An arginine on a loop of ribosome-binding factor A from Desulfarculaceae stands out at this site, because both chains of the starting antibody Fv gather around it.

Target sequence: MGARRTRRVGNLILAELAELLLRRVKDPRLEGLTLTAVDVSPDLHQAKVFYSLLDPQRQPQVEAGFAAAAPFLRRELAARLRIKTLPRLEAVFDGSIVRGLAMDELIKKARQADGESAAGQDAAPADEPDDA

Starting design: VH: EVQLVQSGAEVKKPGSSVKVSCKASGYIFSDYRISWVRQAPGQGLEWMGEISLLFDTTYYAQKFQGRVTITADESTSTAYMELSSLRSEDTAVYYCARATQTSFKFDYWGQGTLVTVSS VL: NFMLTQPHSVSESPGKTVTISCTRSSGSIDSYPLQWYQQRPGSAPTTVIYRGSNRRSGVPDRFSGSIDSSSNSASLTISGLKTEDEADYYCQSYDLDNFSIVFGGGTKLTVL

Predicted starting complex, target first:
């Protein structure tokens, strides 16, 4: 699978995992976790899930919590992506992106204050894909 | 502008096969799924199957398993649906539709191809 | 396999409100995103509602979608009916166990 395609698959997985971790996983070891990227192997058997934390010393707890959630996450991913081969999920700490993510969050908050509050009618454009 | 343009209408005899083409433009072909949906005269929509080049997957509705083959050619951005062992009940308009990878929303449809099976 | 059941037809006068139901026979209607399509005679279907309640760009805000988990059903509501709304309407979901798309049987809306 080419690099563009593995990036596309990684971005789909990133979006679905972020939603699952936000809405469906309640393990306190995963609190404060922010996903930054997903790198998928060309054969789709493995996925490295990069994450950041404000407190890097929490890495062991986060990785233990992620490992406990991984069977559930894989099952949900297979359903949402409609694939037979479930990638193995590995959480990988990404310290190099921590500063960039903080900046992105501040920008998101500023945009929300500018009225992206959505007049309640946030229909996607007809041409917009349903993926991240 | 996203477009799905299908091959023209066909008249077929029972027992033969038909192959309908669907040429996509205005987007990266492998980023979306292509589904085939048919509609017999006065009837509802019936899903036949889908192909995803991104995941290298093809799925068929159970009713059509063994009679339908869905393929795609990325170099020409064209999907194909072939239905074999045609019967009069296969008379329908056949649509291709673009679907997203995760929500299965059909956001663009071809114009439809009428296939008439005369018995 | 599950079915999505819709009324065969509904009718109402211009300016009024109509609701078209879509009931899932087994499994939770919340399992997968539910879409609504409009099909005018002689034309391909077009998406009006996706993921249960989101309008496609260009669809008037008088179209709305909702999910009722307790009755295992979805609804398409069209207020301020116009003659141009006369069409067939289909709901659509996904059957994970069979990797298959499921359409409802369709509802013919007549605006009298």
């Amino acid at each position: 699978m080419g690099a563009r395609r593995t990036r596309r698959v990684g971005n789909l997985i990133l979006a679905e995992l972020a939603e699952l971790l936000l809405r469906r996983v309640k393990d306190p070891r995963l609190e404060g976790l922010t996903l930054t990227a997903v790198d998928v192997s060309p054969d789709l058997h493995q996925a490295k899930v990069f994450y950041s934390l404000l407190d890097p010393q929490r890495q062991p707890q986060v990785e233990a919590g992620f490992a406990a959630a991984a069977p559930f996450l894989r099952r949900e991913l297979a359903a949402r992506l409609r694939i037979k081969t479930l990638p193995r999920l590995e959480a990988v700490f990404d310290g190099s992106i921590v500063r960039g993510l903080a900046m992105d969050e501040l920008i998101k908050k500023a945009r929300q204050a500018d009225g992206e509050s959505a007049a309640g009618q946030d229909a996607a454009p007809a041409d917009e894909p349903d993926d991240a | 502008e996203v477009q799905l343009v299908q091959s023209g209408a066909e008249v077929k005899k029972p027992g033969s096969s038909v192959k309908v083409s669907c040429k996509a433009s205005g987007y990266i072909f492998s980023d979306y799924r292509i589904s085939w949906v048919r509609q017999a005269p006065g009837q509802g929509l019936e899903w036949m199957g889908e192909i995803s080049l991104l995941f290298d997957t093809t799925y068929y509705a159970q009713k059509f398993q063994g009679r339908v083959t869905i393929t795609a050619d990325e170099s020409t951005s064209t999907a194909y649906m072939e239905l074999s062992s045609l019967r009069s009940e296969d008379t329908a308009v056949y649509y291709c539709a673009r679907a997203t990878q995760t929500s299965f929303k059909f956001d663009y449809w071809g114009q439809g191809t009428l296939v008439t099976v005369s018995s | 396999n599950f079915m999505l059941t819709q009324p065969h037809s509904v009718s109402e006068s211009p300016g009024k409100t109509v609701t078209i139901s879509c009931t899932r026979s087994s499994g939770s209607i919340d399992s997968y995103p539910l879409q609504w399509y409009q099909q005018r005679p002689g034309s391909a279907p077009t998406t009006v509602i996706y993921r249960g309640s989101n309008r496609r760009s260009g669809v008037p805000d008088r179209f709305s979608g909702s999910i009722d988990s307790s009755s295992n059903s979805a609804s398409l509501t069209i207020s301020g009916l116009k003659t141009e709304d006369e069409a067939d309407y289909y709901c659509q979901s996904y059957d994970l166990d069979n990797f298959s798309i499921v359409f409802g049987g369709g509802t013919k809306l007549t605006v009298l």

That residue is target Arg82, and heavy-chain Arg33 and Phe104 and light-chain Tyr94 and Phe99 lie against it. On the target's N-terminal helix, Arg4 and Arg8 form salt bridges with heavy-chain Asp31, while heavy-chain Leu54 and Phe55 cover the surface around target Val9.

Every structure and effect described here comes from a computed prediction, not a measurement. Numbering runs sequentially along each chain. Each variant is built on and compared with the reference, the best design so far.

## Heavy-chain D107H, light-chain N98T

With heavy-chain D107H and light-chain N98T, the variant scores above the starting design and becomes the reference. Neither position, in CDR-H3 and CDR-L3 respectively, holds a steady target contact before or after. The pose shifts, bringing heavy-chain Thr102 against target Arg80 and light-chain Phe99 against target Lys84. The benefit may be indirect and cannot be assigned to either swap.

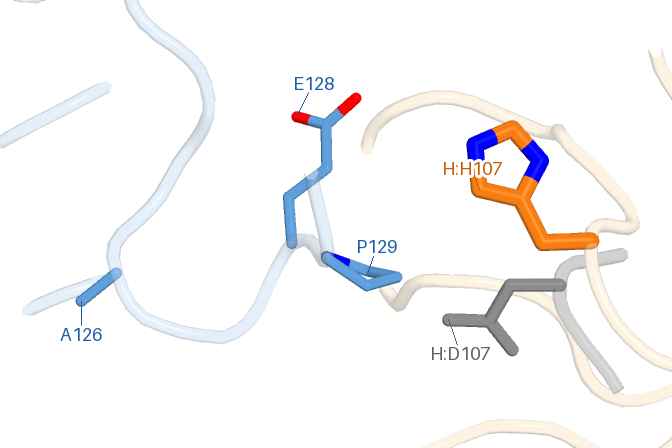
Heavy-chain D107H is shown with target Ala126, Glu128 and Pro129, with the old side chain gray, the new one orange and the target blue. These views use one predicted model apiece and draw its polar contacts as dashes; the text goes by what most predictions agree on, which may be fewer bonds.

## Heavy-chain I28V and D31S

The CDR-H1 swaps I28V and D31S are predicted to destabilize the complex severely. Heavy-chain Ile28 rests on target Arg4, and Asp31 pairs with target Arg4 and Arg8, whereas the shorter valine and neutral serine only graze Arg8. Losing the negative charge beside two arginines is a likely cause, although the two swaps are not separated.

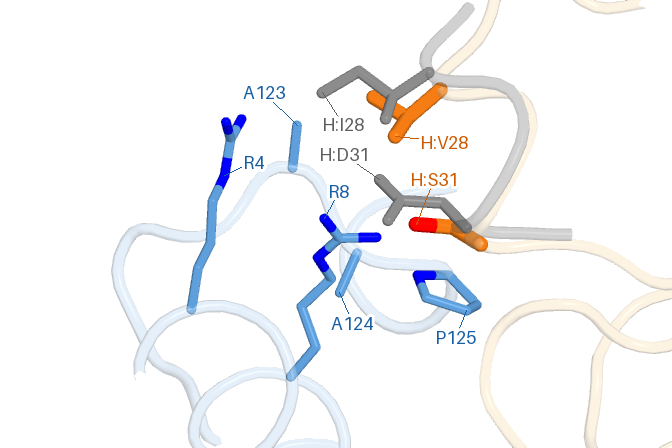
Heavy-chain I28V and D31S appear with target Arg4, Arg8 and Ala123 to Pro125.

## Light-chain P33F

Light-chain P33F scores level with the reference and is not kept. The CDR-L1 proline has no lasting target contact, and the larger phenylalanine only brushes target Arg80. New hydrogen bonds from heavy-chain Thr102 to target Asp127 and from light-chain Tyr32 to target Glu16 bring no net gain.

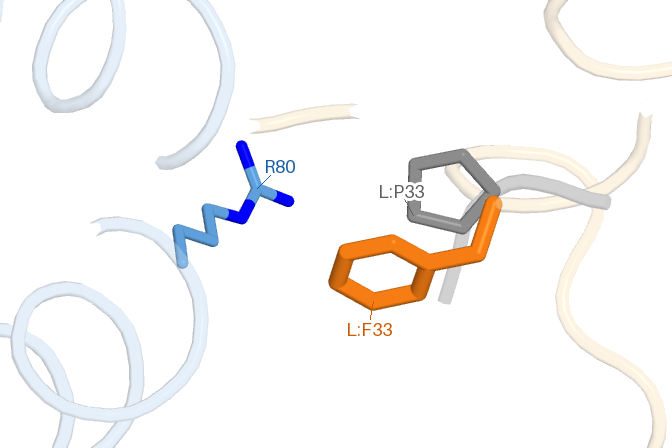
Light-chain P33F is drawn with target Arg80.

## Heavy-chain L54Y and F55L

Combining L54Y and F55L in CDR-H2 gives a variant that scores far below the reference. Heavy-chain Leu54 lies along target Arg5, Arg8 and Val9, while Phe55 covers the target's hydrophobic Val9, Leu12, Leu81 and Ile83. In the shifted pose, the tyrosine meets target Arg8, Leu12 and Pro125, and the new leucine retains only Leu12 of that patch. Heavy-chain Asp31 also loses its salt bridge to target Arg4. The placement of the aliphatic and aromatic side chains appears to matter here.

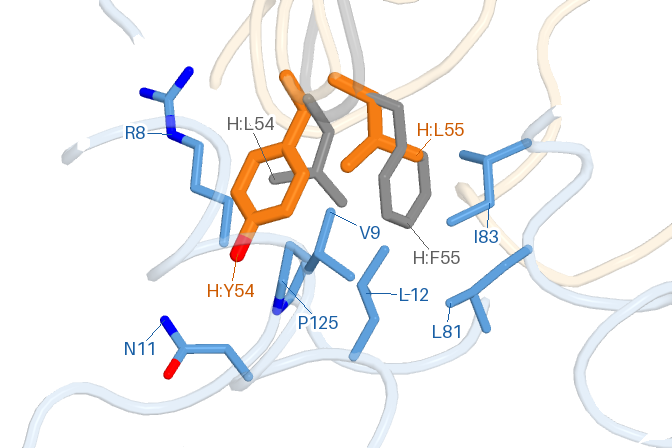
Heavy-chain L54Y and F55L are shown with target Arg8, Val9, Leu12, Leu81 and Ile83, with the old binder overlaid on the new pose.

## Light-chain R56F

Light-chain R56F, in CDR-L2, is predicted to destabilize the complex. The arginine has no steady target partner, while the phenylalanine lies against Glu116 to Ala119 in the target's C-terminal tail. The pose moves and other tail contacts form, but heavy-chain Thr102 leaves target Arg80 and light-chain Phe99 leaves target Lys84. The tail contacts seem a poor exchange for those around target Arg82.

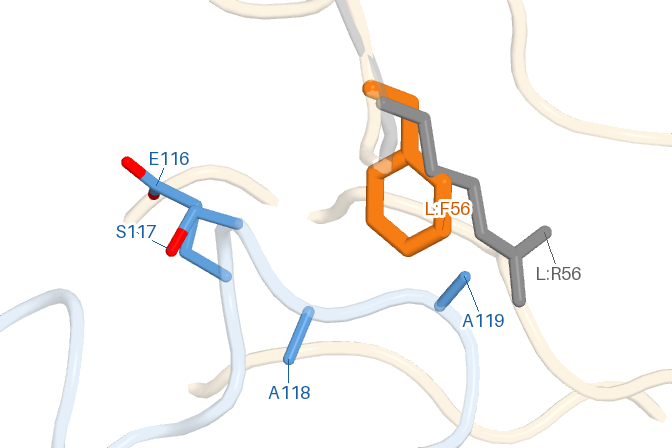
Light-chain R56F is shown with target Glu116 to Ala119, with the old binder overlaid on the new pose.

## Heavy-chain F104G

Heavy-chain F104G scores above the reference and is carried forward. The CDR-H3 phenylalanine presses against target Arg82, which glycine hardly reaches. In exchange, heavy-chain Thr100 and Arg33 gain backbone-mediated hydrogen bonds with Arg82, and heavy-chain Tyr59 moves its bond to the backbone of target Lys84. Removing the ring plausibly gives the loop room and flexibility to settle around the arginine.

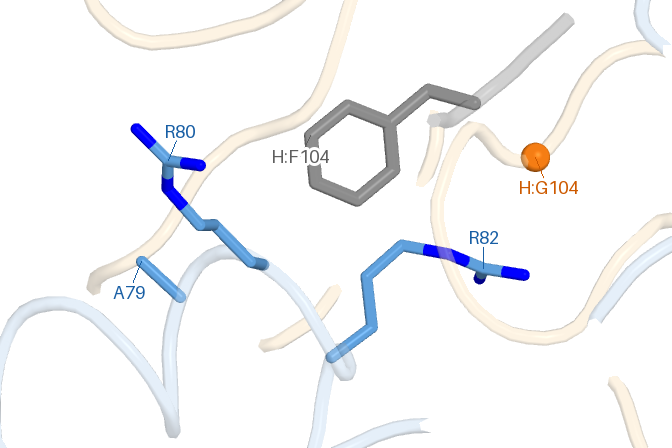
Heavy-chain F104G appears with target Ala79, Arg80 and Arg82.

## Heavy-chain Y32H

Heavy-chain Y32H leaves predicted stability essentially unchanged, so the reference stays. The CDR-H1 tyrosine rests on target Glu128, while histidine makes only glancing contact with target Arg8 and Asp130. That packing against the tail appears dispensable.

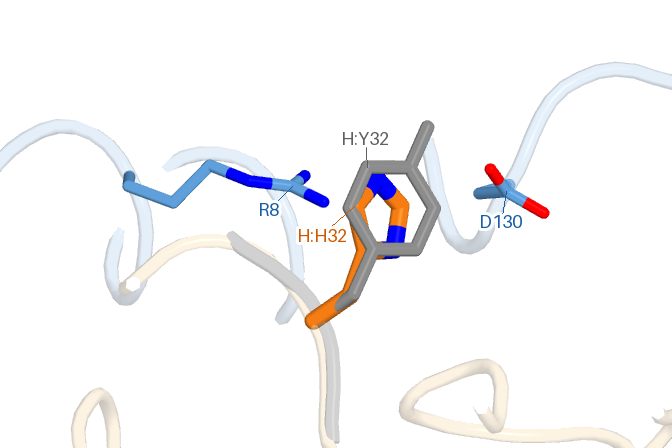
Heavy-chain Y32H is drawn with target Arg8 and Asp130, with the old binder overlaid on the new pose.

## Heavy-chain Y32H, light-chain S57H

Heavy-chain Y32H together with light-chain S57H scores on a par with the reference, and neither is kept. This time heavy-chain His32 lies against target Glu128, as the tyrosine does. Light-chain position 57, in CDR-L2, only skims target Asp131 with either side chain, so little changes at the swapped positions.

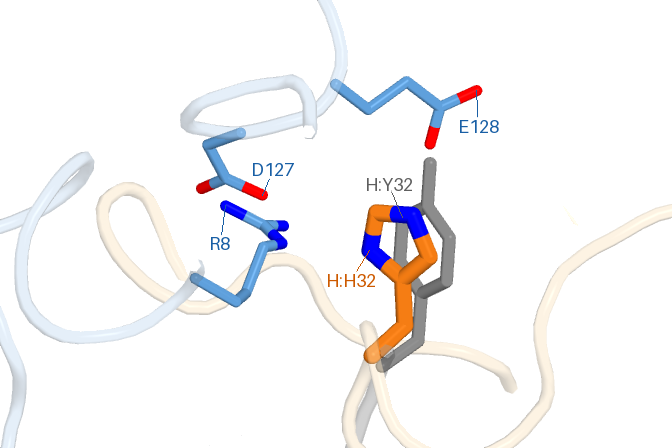
Heavy-chain Y32H is shown with target Arg8, Asp127 and Glu128.

## Light-chain R51K and F99W

Light-chain R51K and F99W are predicted neither to stabilize nor to destabilize the complex, and are left out. Lysine in CDR-L2 turns a faint contact with target Asp130 into a salt bridge. Tryptophan in CDR-L3 keeps the phenylalanine's contacts with target Ile83 and Lys84 and adds Ala78 and Arg82. The contacts do not explain why this brings no gain.

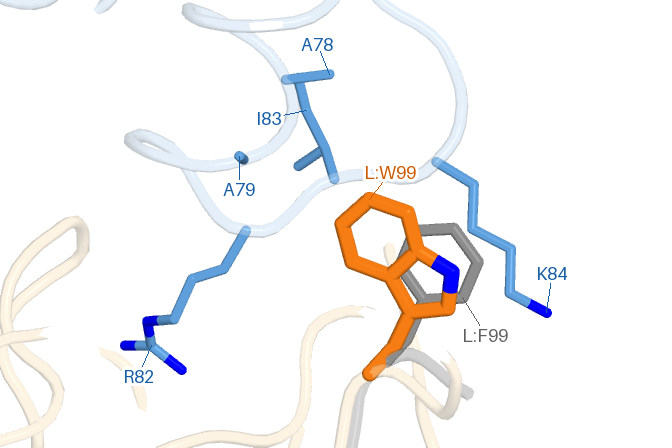
Light-chain F99W appears with target Ala78, Ala79 and Arg82 to Lys84.

## Light-chain P33F and I101T

Light-chain P33F with I101T is predicted to stabilize the complex, and both swaps enter the reference. Unlike the proline, Phe33 lies against target Arg82, where an aromatic face could suit the flat, charged guanidinium group. In CDR-L3, threonine gives up the isoleucine's marginal contact with that arginine. Light-chain Tyr32 gains contacts with target Glu16 and Arg80, and heavy-chain Lys105 pairs with target Glu128, though heavy-chain Tyr59 lets go of target Lys84.

P33F alone is neutral in the earlier design that still has heavy-chain Phe104. The difference could reflect I101T, the space opened by F104G, or both.

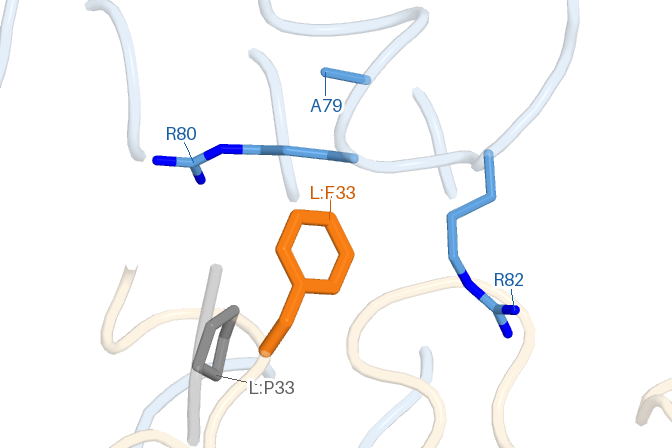
Light-chain P33F is drawn with target Ala79, Arg80 and Arg82.

## Heavy-chain D31W and L54Q

The variant carrying heavy-chain D31W and L54Q scores far below the reference. Tryptophan still leans on target Arg8 but cannot replace the aspartate's salt bridges to Arg4 and Arg8. Glutamine keeps contact with target Arg8 and Val9, but places a polar amide where leucine offers hydrocarbon. The pose shifts and heavy-chain Phe55 loses target Leu81. Both swaps may contribute.

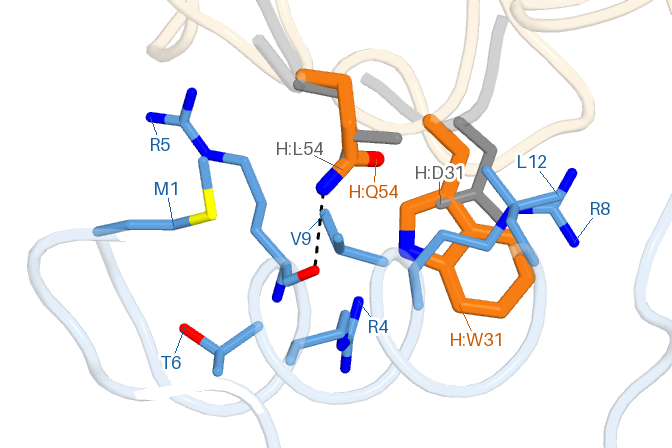
Heavy-chain D31W and L54Q appear with target Arg4, Arg5, Arg8, Val9 and Leu12.

## Heavy-chain E50R and L54W

Heavy-chain E50R and L54W, both in CDR-H2, are predicted to destabilize the complex greatly. In the reference, the glutamate forms a salt bridge with target Arg82 and the leucine fits against the target's N-terminal helix. The variant cannot be placed reliably on the target, so its contacts are unknown. Charge repulsion at position 50 and excess bulk at 54 are both plausible causes.

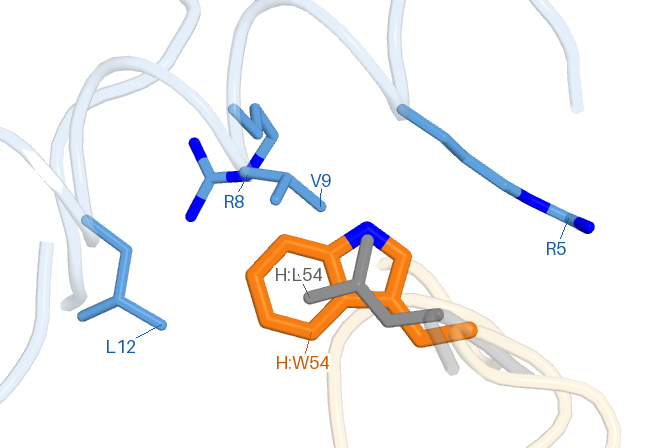
Heavy-chain L54W is shown with target Arg5, Arg8, Val9 and Leu12.

## Heavy-chain D31W, light-chain Y32W

Paired with light-chain Y32W, heavy-chain D31W scores below the reference. The salt bridges to target Arg4 and Arg8 again disappear. Light-chain Trp32 stays against target Glu16 but lacks the tyrosine's hydrogen bond to it and its contact with target Arg80. Light-chain Arg51 also loses its salt bridge to target Glu19. Each swap removes polar interactions, so either could be responsible.

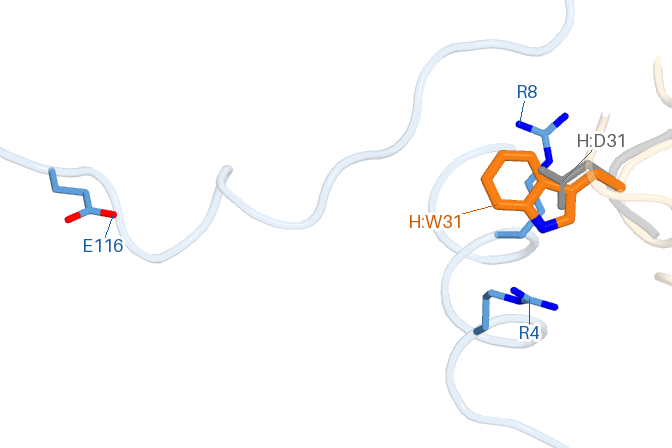
Heavy-chain D31W is drawn with target Arg4, Arg8 and Glu116.

## Heavy-chain T102S, light-chain R55G

Heavy-chain T102S with light-chain R55G scores about even with the reference and is not adopted. Serine keeps the threonine's backbone hydrogen bond with target Arg82 but drops its contacts with Glu16, Arg80 and Asp127. Light-chain position 55, in CDR-L2, has no steady target contact either way. The backbone at heavy-chain 102 may matter more than the threonine's methyl group.

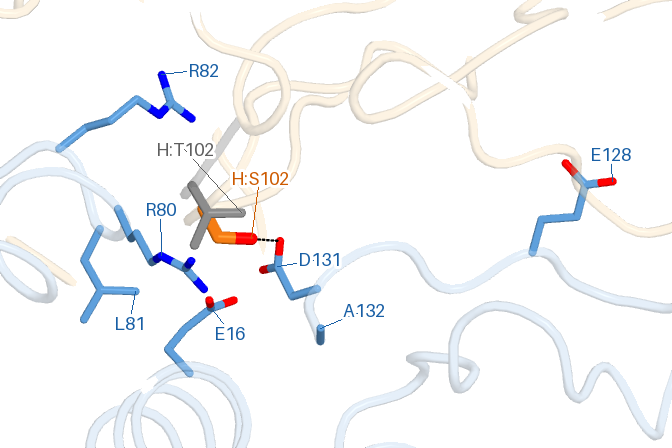
Heavy-chain T102S appears with target Glu16, Arg80, Arg82 and Glu128.

## Heavy-chain G104F and H107D

Heavy-chain G104F and H107D restore two starting residues and are predicted to destabilize the complex. The phenylalanine contacts target Arg80 and Arg82, but heavy-chain Thr100 loses its backbone hydrogen bond with Arg82. Heavy-chain His107 rests on target Asp131 in this reference, a contact aspartate does not make, perhaps because like charges repel. The result agrees with the earlier gain from F104G without isolating the role of position 107.

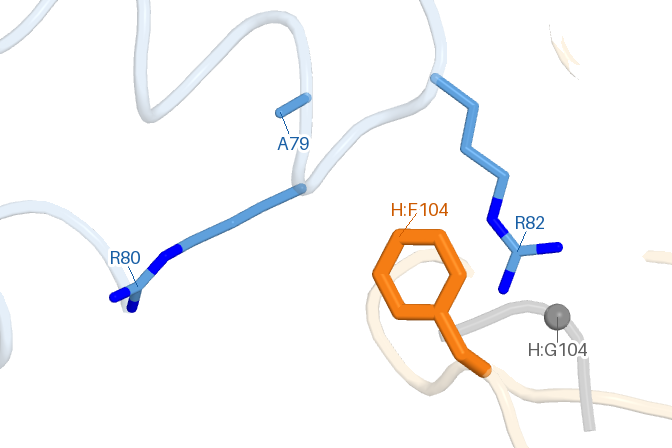
Heavy-chain G104F is shown with target Ala79, Arg80 and Arg82.

## Light-chain F99H

Light-chain F99H makes no clear difference to predicted stability, and the reference stands. Phenylalanine spans target Arg82, Ile83 and Lys84, while histidine touches only Lys84. Along with the neutral variant containing F99W, this suggests that the position accepts rings of different sizes.

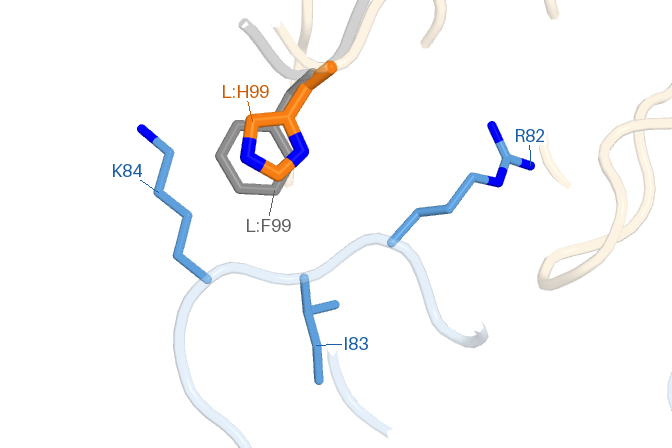
Light-chain F99H is drawn with target Arg82, Ile83 and Lys84.

## What the target wants

The best design carries heavy-chain F104G and D107H and light-chain P33F, N98T and I101T. It scores far above the start, and its interface is predicted with confidence.

Final design: VH: EVQLVQSGAEVKKPGSSVKVSCKASGYIFSDYRISWVRQAPGQGLEWMGEISLLFDTTYYAQKFQGRVTITADESTSTAYMELSSLRSEDTAVYYCARATQTSGKFHYWGQGTLVTVSS VL: NFMLTQPHSVSESPGKTVTISCTRSSGSIDSYFLQWYQQRPGSAPTTVIYRGSNRRSGVPDRFSGSIDSSSNSASLTISGLKTEDEADYYCQSYDLDTFSTVFGGGTKLTVL

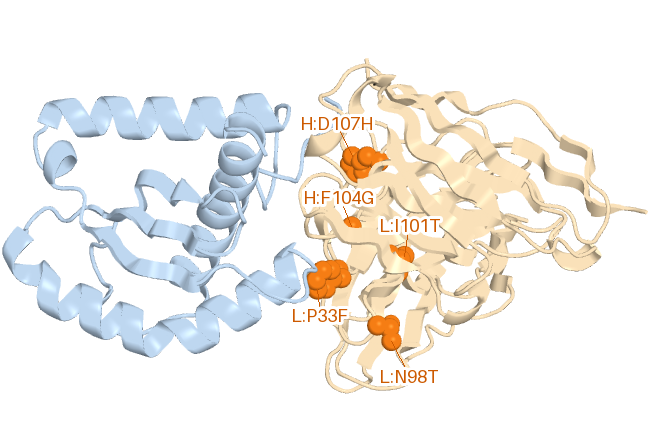
The whole final complex is shown with the target pale blue, the binder pale orange and the side chains that differ from the start as orange spheres.

The predictions favor enclosing target Arg82 with an acid at heavy-chain 50, aromatic rings at light-chain 33 and 94, and backbone hydrogen bonds with CDR-H3. Glycine rather than phenylalanine at heavy-chain 104 is the only gain traced to a single swap.

Along the target's N-terminal helix, they favor heavy-chain Asp31 facing the arginines, Leu54 and Phe55 over the hydrophobic surface, and light-chain Tyr32 bonding to target Glu16. These preferences are inferred from paired swaps. Heavy-chain 32 and 102 and light-chain 99 tolerate similar side chains, and extra contacts with the target's tail bring no dependable benefit.

The changes to avoid, by these predictions, are removing the negative charge at heavy-chain 31 or 50, putting a bulky or polar residue at heavy-chain 54, and crowding target Arg82 with a ring at heavy-chain 104.